# What a Sel1 Repeat Protein Asks of a Nanobody

Target, a Sel1 repeat protein from Acinetobacter, possibly one domain of it: MIKYVIKMISSALLHSSNEEMQGMHSLILEANKNYVQGEYFEHLAIQHHQEFLLHHADSQTDPSNIDCRNAIWSFLNAALRGHKEAQYKLGICYLNGELGLERNFSLAELWLKKAADQGYAPANNALIHAYEKIVFS

Starting binder, a nanobody: EVQLVESGGGQVETGGSLRLSCQASGSVGNIYEMAWFRQRPGKEREFVATIYISGGSITYGSSVKGRFTISRDNAKSTVYLQMNSLKPEDTAVYYCYAKYGFGQSWGQGTQVTVSS

Backbone model:
Amino acid sequence: MIKYVIKMISSALLHSSNEEMQGMHSLILEANKNYVQGEYFEHLAIQHHQEFLLHHADSQTDPSNIDCRNAIWSFLNAALRGHKEAQYKLGICYLNGELGLERNFSLAELWLKKAADQGYAPANNALIHAYEKIVFS
Amino acid sequence: EVQLVESGGGQVETGGSLRLSCQASGSVGNIYEMAWFRQRPGKEREFVATIYISGGSITYGSSVKGRFTISRDNAKSTVYLQMNSLKPEDTAVYYCYAKYGFGQSWGQGTQVTVSS
């Protein structure tokens, strides 16, 4: 799936024309929609987890797990379309083990570099900080 | 997959203090949240305090805010609960909780008894 989406986005970016520019604009709007959706599910995940801790901790299943999955899926879809804040978000989630992801420095570095290459300064700062921890740990 | 072991429970007089410890083992690198809960006699298990491992964000239950302090030692994979100004209603079994990925683990609990 990731390779297919990357191919689709790359193709759209390489073949610009008036009609292709309108198609590329639609892809950017879809990426923004997916990012906003990811933020929505992340908010729900936080809210439902807090309610679970306060009122339902005896229950076997944390209801926020579904919201975390939906948030990650939405952020992934946006990030694959080149959305830099989504790339940063995925990078941070892999770095810290958030939204149900296992900590994975290689994947964190991959996504943070993509965001930093687009000029997203928080991603570059996160990489610098993460490298400093590795050297001193 | 993550195992939790509580310690530090015991008996103490009203107004006293205790410090609970929870040591995590197993796949501890994936833990992103640890918490304390308690179960008072005849009551359901209730939230006491939580700490996020990466960001250090802390939340307390209203009945313990200002008296209890949660803290961590990442090098020992250990979370602490400092309990001050203890009251008889703090008598409970205290449980450690960890959230990692989509899984969670509970400790076996440690008894705290506060006498008048």
């Amino acid at each position: 799936m990731i390779k297919y989406v990357i191919k689709m986005i790359s193709s759209a970016l390489l073949h610009s024309s008036n009609e292709e520019m309108q198609g590329m604009h639609s892809l950017i709007l879809e990426a923004n929609k997916n990012y906003v959706q990811g933020e929505y599910f992340e908010h729900l995940a936080i809210q439902h987890h807090q309610e679970f801790l306060l009122h339902h901790a005896d229950s076997q299943t944390d209801p926020s797990n579904i919201d975390c999955r939906n948030a990650i899926w939405s952020f992934l879809n946006a990030a694959l379309r080149g959305h830099k804040e989504a790339q940063y978000k995925l990078g941070i989630c892999y770095l810290n083990g958030e939204l149900g992801l296992e900590r994975n420095f290689s994947l964190a570095e991959l996504w943070l570099k993509k965001a930093a290459d687009q000029g997203y300064a928080p991603a570059n700062n996160a990489l610098i900080h993460a490298y400093e921890k590795i050297v001193f740990s | 997959e993550v195992q939790l072991v509580e310690s530090g429970g015991g008996q103490v007089e009203t107004g006293g203090s205790l410090r609970l410890s929870c040591q995590a083992s197993g796949s501890v690198g994936n833990i992103y949240e640890m918490a304390w809960f308690r179960q008072r006699p005849g009551k359901e298990r209730e939230f006491v305090a939580t700490i996020y491992i990466s960001g250090g964000s802390i939340t307390y239950g209203s009945s313990v805010k200002g008296r209890f302090t949660i803290s961590r030692d990442n090098a020992k994979s250990t979370v602490y609960l400092q309990m001050n100004s203890l009251k008889p209603e703090d008598t409970a079994v205290y449980y450690c909780y960890a959230k990692y990925g989509f899984g969670q683990s509970w400790g076996q609990g440690t008894q705290v008894t506060v006498s008048s």

Residues were numbered sequentially along each chain. The structures and the outcomes were both computed: they reflect predicted interface quality, and no experiment stands behind them.

## The starting site

The nanobody sat on target helices and the loops between them. CDR1 held the target's R103 through the backbones of G29 and I31, while its E33 hydrogen-bonded to H49. In CDR2, S54 packed on N96. In CDR3, Y97 packed on L53, K99 formed a salt bridge with D62, and F102 lay against N65, R69 and G100. Framework residues F37, F47 and W106 covered a nonpolar patch around L53, L54 and A57.

## CDR1 facing H49

Binding to the target was what we examined for the E33Y variant, and the predicted result was a large loss relative to the parent sequence, which stayed in place. E33 had hydrogen-bonded to H49 and packed on it. With tyrosine the model gave no reliable placement, so no new contacts could be read. The likely problem was the swap of a charged acid for a bulky, uncharged ring.

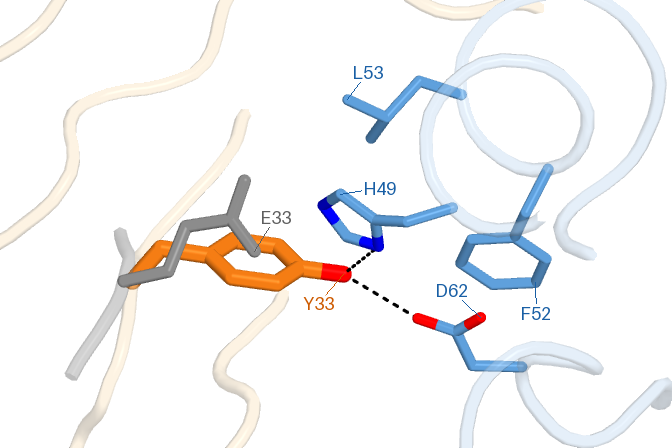
Close-up of E33Y, with the old side chain in gray, the new one in orange and target residues H49, F52, L53 and D62 in blue. These views use one predicted model apiece and draw its polar contacts as dashes; the description keeps to bonds found in a majority of the models.

Had the E33D variant gone ahead, the parent sequence would, by prediction, have been matched as a binder of the target, so it was kept. D33 still hydrogen-bonded to H49 and packed on it, probably because the mutation shortened the side chain but preserved its acid. Around it, the binder's T50, Y52 and K99 gained packing on L53 or H49, while I31 lost its bond to R103 and Q104 its bond to Q60.

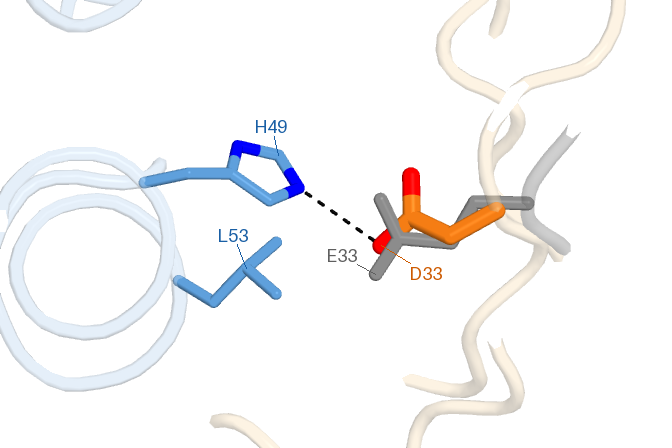
Close-up of E33D, with target residues H49 and L53.

## CDR1 and CDR2 around F136 and N96

The model suggested that I31V left affinity for the target higher than before, a plain gain, and this variant became the parent sequence. I31 had offered a backbone hydrogen bond to R103. V31 packed on F136 instead, joined there by V28 and M34, while I53 reached V135. A plausible reading is that the new nonpolar contacts outweighed the lost bond.

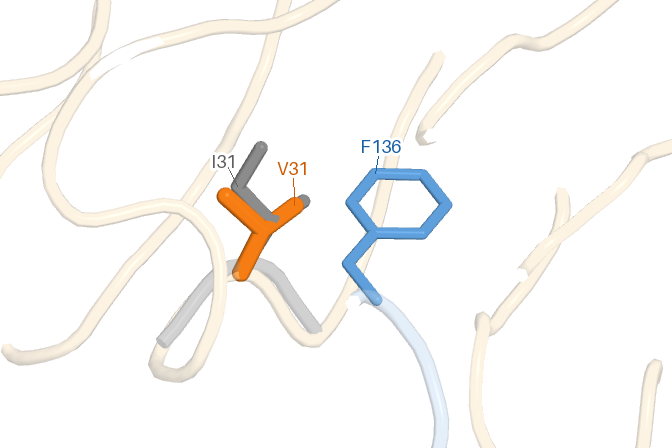
Close-up of I31V, with target residue F136.

Binding was examined next for the S54V variant, and the prediction was a large loss relative to the parent sequence, which was retained. S54, in CDR2, had both hydrogen-bonded to N96 and packed on it; V54 kept only the packing. Valine cannot hydrogen-bond through its side chain, which may have mattered here. The contacts of V28, V31 and M34 with F136 also vanished.

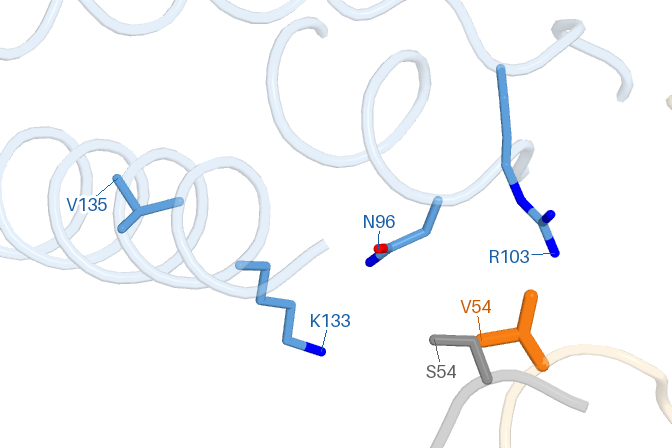
Close-up of S54V, with target residues N96, R103, K133 and V135.

With I53L in place, the parent sequence was predicted to remain the better binder of the target, by a plain margin, and it was kept. I53 had packed on V135 and F136, whereas L53 of the binder held no steady contact, and the CDR1 packing on F136 went too. Both side chains are nonpolar and equal in size, so the difference probably lay in their shape.

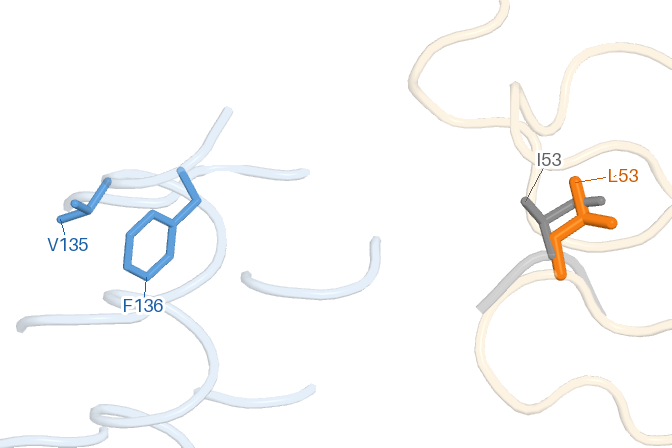
Close-up of I53L, with target residues V135 and F136.

## CDR3 at N65, then CDR1 again

The model suggested that F102L left affinity for the target far lower than before, and the parent sequence stood. The backbone hydrogen bond from position 102 to N65 survived, as did packing on N65 and G100, but contact with R69 was lost. Leucine is smaller than phenylalanine and has no ring, so it may simply have covered less of the target.

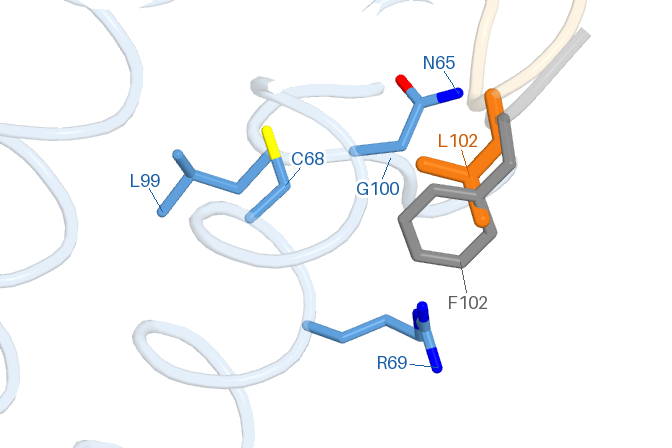
Close-up of F102L, with target residues N65, C68, R69, L99 and G100.

For the G29W variant, the predicted binding came out at parity with the parent sequence, which was not replaced. G29 had given R103 a backbone hydrogen bond; W29 packed on R103 instead, and N74 in the framework began to pack on I134. One kind of contact with R103 seems to have been traded for another, since tryptophan brings a broad surface that glycine lacks.

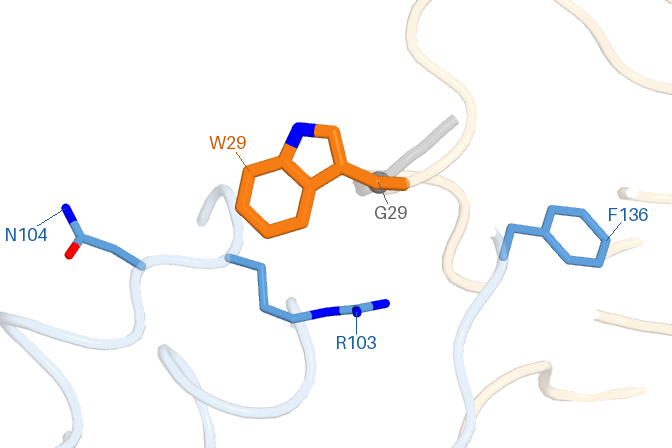
Close-up of G29W, with target residues R103, N104 and F136.

Had M34R gone ahead, the parent sequence would have been the better binder of the target by a large predicted margin, so it remained. M34 had packed on F136. The arginine variant had no trustworthy pose, leaving its contacts unknown. Placing a positive charge where a nonpolar side chain had met an aromatic ring is the probable fault.

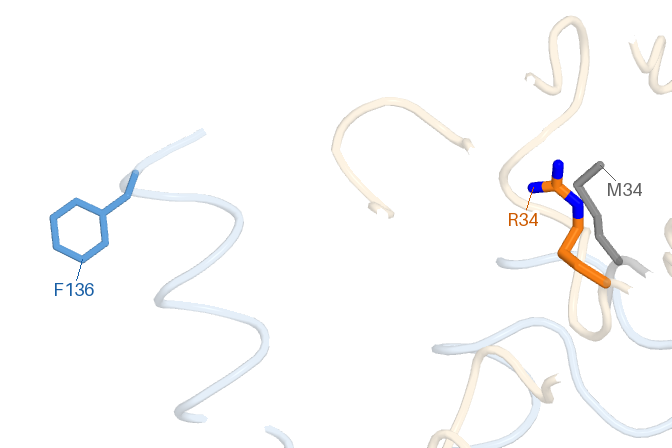
Close-up of M34R, with target residue F136.

## Three positions together

The model suggested that G29W/S54V/F102L left affinity for the target higher than before, a plain gain, and the triple variant became the parent sequence. W29 now both packed on R103 and kept the backbone bond to it. V54 packed on N96 without the hydrogen bond, and L102 retained every contact F102 had made, including R69. These contacts don't fully explain the gain, nor can it be assigned to any one mutation: S54V and F102L had each looked much worse alone, in the earlier parent, and G29W neutral.

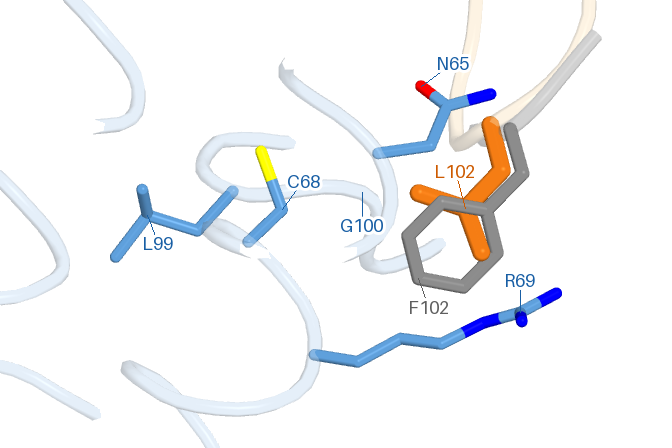
Close-up of F102L within the triple variant, with target residues N65, C68, R69, L99 and G100.

## The tip of CDR3 and its base

Binding was examined for the L102N variant, and the predicted result was a large loss relative to the parent sequence, which was kept. L102 had packed on N65, R69 and G100 and bonded to N65 through its backbone. No dependable pose emerged with asparagine. Its polar side chain was probably a poor replacement for a nonpolar one.

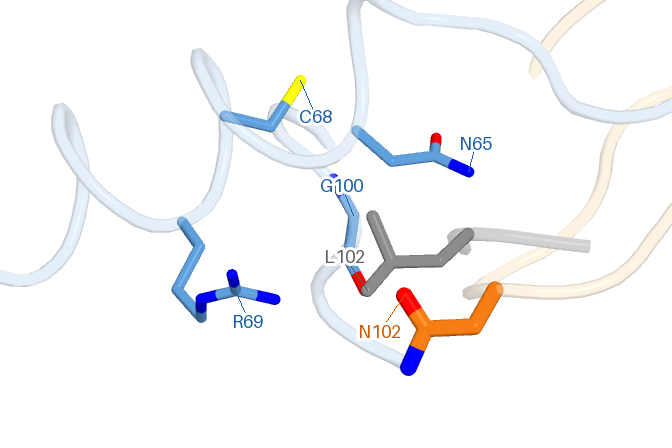
Close-up of L102N, with target residues N65, C68, R69 and G100.

With G103S, the parent sequence was predicted to be outperformed as a binder of the target, by a plain margin, and the variant took its place. Neither G103 nor S103 had a steady target contact, and W29 even lost its packing on R103. The contacts offer no explanation for this gain.

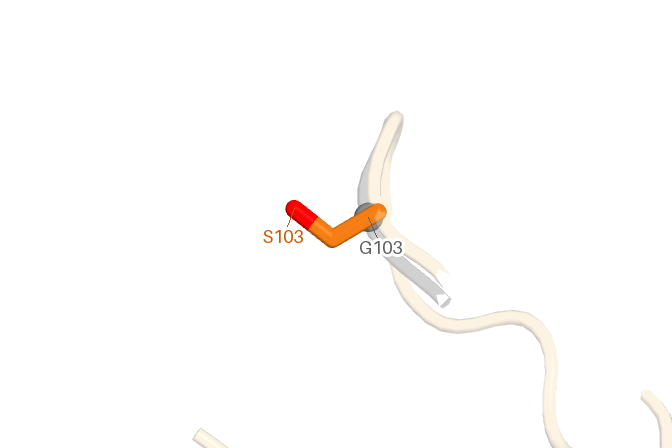
Close-up of G103S, where no target residue is near enough to be drawn.

The model suggested that Y97L left affinity for the target far lower than before, and the parent sequence was retained. Y97 had packed on F52 and L53, but the leucine variant settled into no reliable pose. Losing the aromatic ring beside those two nonpolar residues is the likeliest cause.

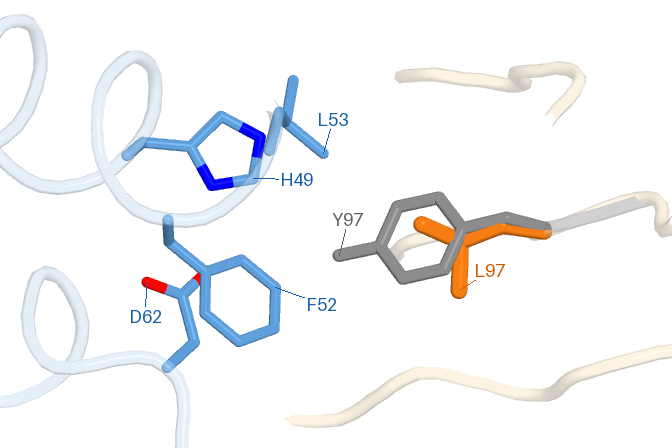
Close-up of Y97L, laid onto the earlier design's pose, with target residues H49, F52, L53 and D62.

## CDR2, CDR1 and CDR3 revisited

For the G55D variant, predicted binding was at parity with the parent sequence, which stayed. Position 55 touched nothing steadily before or after the mutation, though neighboring V54 picked up packing on K133. With no direct contact at stake, a neutral result is unsurprising.

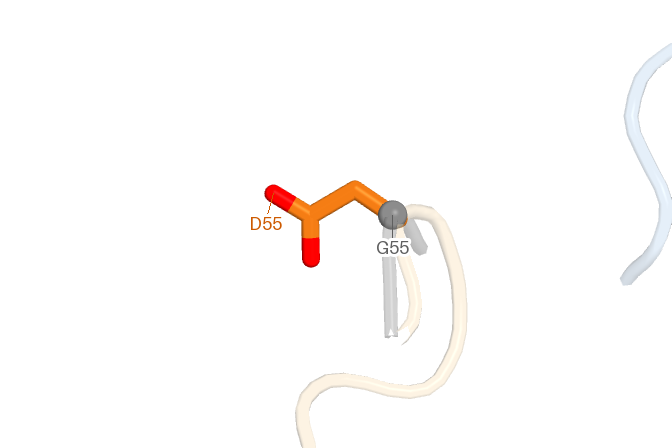
Close-up of G55D, where no target residue is near enough to be drawn.

Had E33G gone ahead, the parent sequence would have been the better binder of the target by a large predicted margin, so it was kept. E33 had again been bonded to H49 and packed on it. Glycine has no side chain to do either, and the model found no convincing pose.

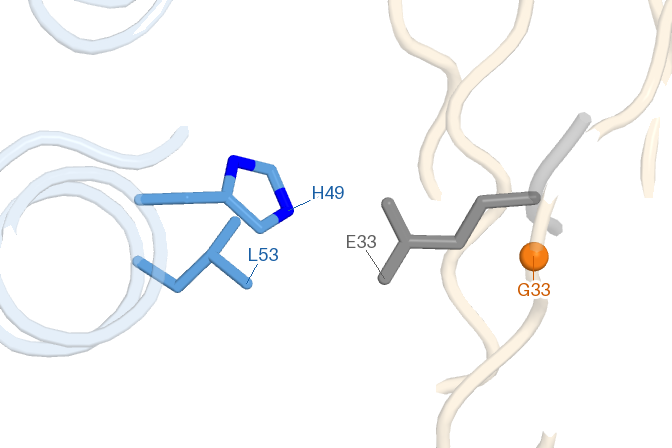
Close-up of E33G, with target residues H49 and L53.

The model suggested that L102S left affinity for the target lower than before, a plain loss, and the parent sequence stood. S102 kept the backbone bond to N65 and packing there, but lost R69 and G100, although W29 regained R103. Serine is probably too small and polar to cover that surface.

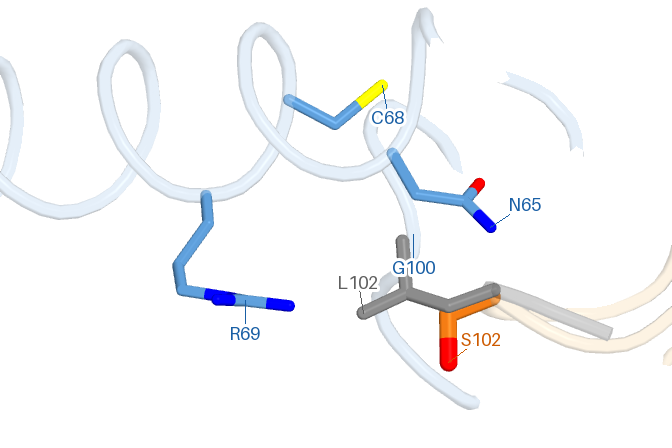
Close-up of L102S, with target residues N65, C68, R69 and G100.

## The best design and its lessons

The best design was therefore the G103S variant, which carried G29W/I31V/S54V/F102L/G103S relative to the start. It was predicted to bind far better than the starting nanobody, through an interface modelled with confidence.

Best design: EVQLVESGGGQVETGGSLRLSCQASGSVWNVYEMAWFRQRPGKEREFVATIYIVGGSITYGSSVKGRFTISRDNAKSTVYLQMNSLKPEDTAVYYCYAKYGLSQSWGQGTQVTVSS

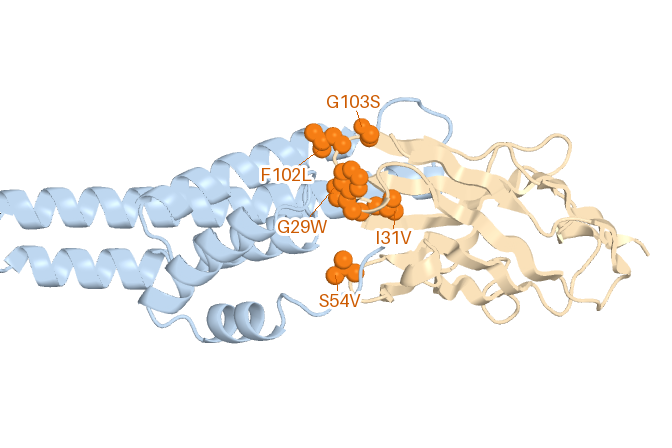
The whole final complex, with the target in pale blue, the binder in pale orange and the side chains that differ from the start as orange spheres.

The predictions favored an acid at position 33 facing H49: glutamate and aspartate served equally, while tyrosine and glycine did not. Around V135 and F136 they favored nonpolar side chains, with valine at 31, isoleucine rather than leucine at 53, and methionine rather than arginine at 34. Tyrosine suited position 97, against F52 and L53.

Position 102 needed a nonpolar side chain over N65, R69 and G100, and asparagine or serine there was best avoided. Whether phenylalanine or leucine is better seemed to depend on the rest of the sequence, as did serine or valine at 54, beside N96. Tryptophan at 29 was neutral alone, and serine at 103 helped for reasons the contacts don't show. K99 with D62, and R45 with D58, paired opposite charges in the final model; neither was varied, so keeping them is a sensible default rather than a tested rule.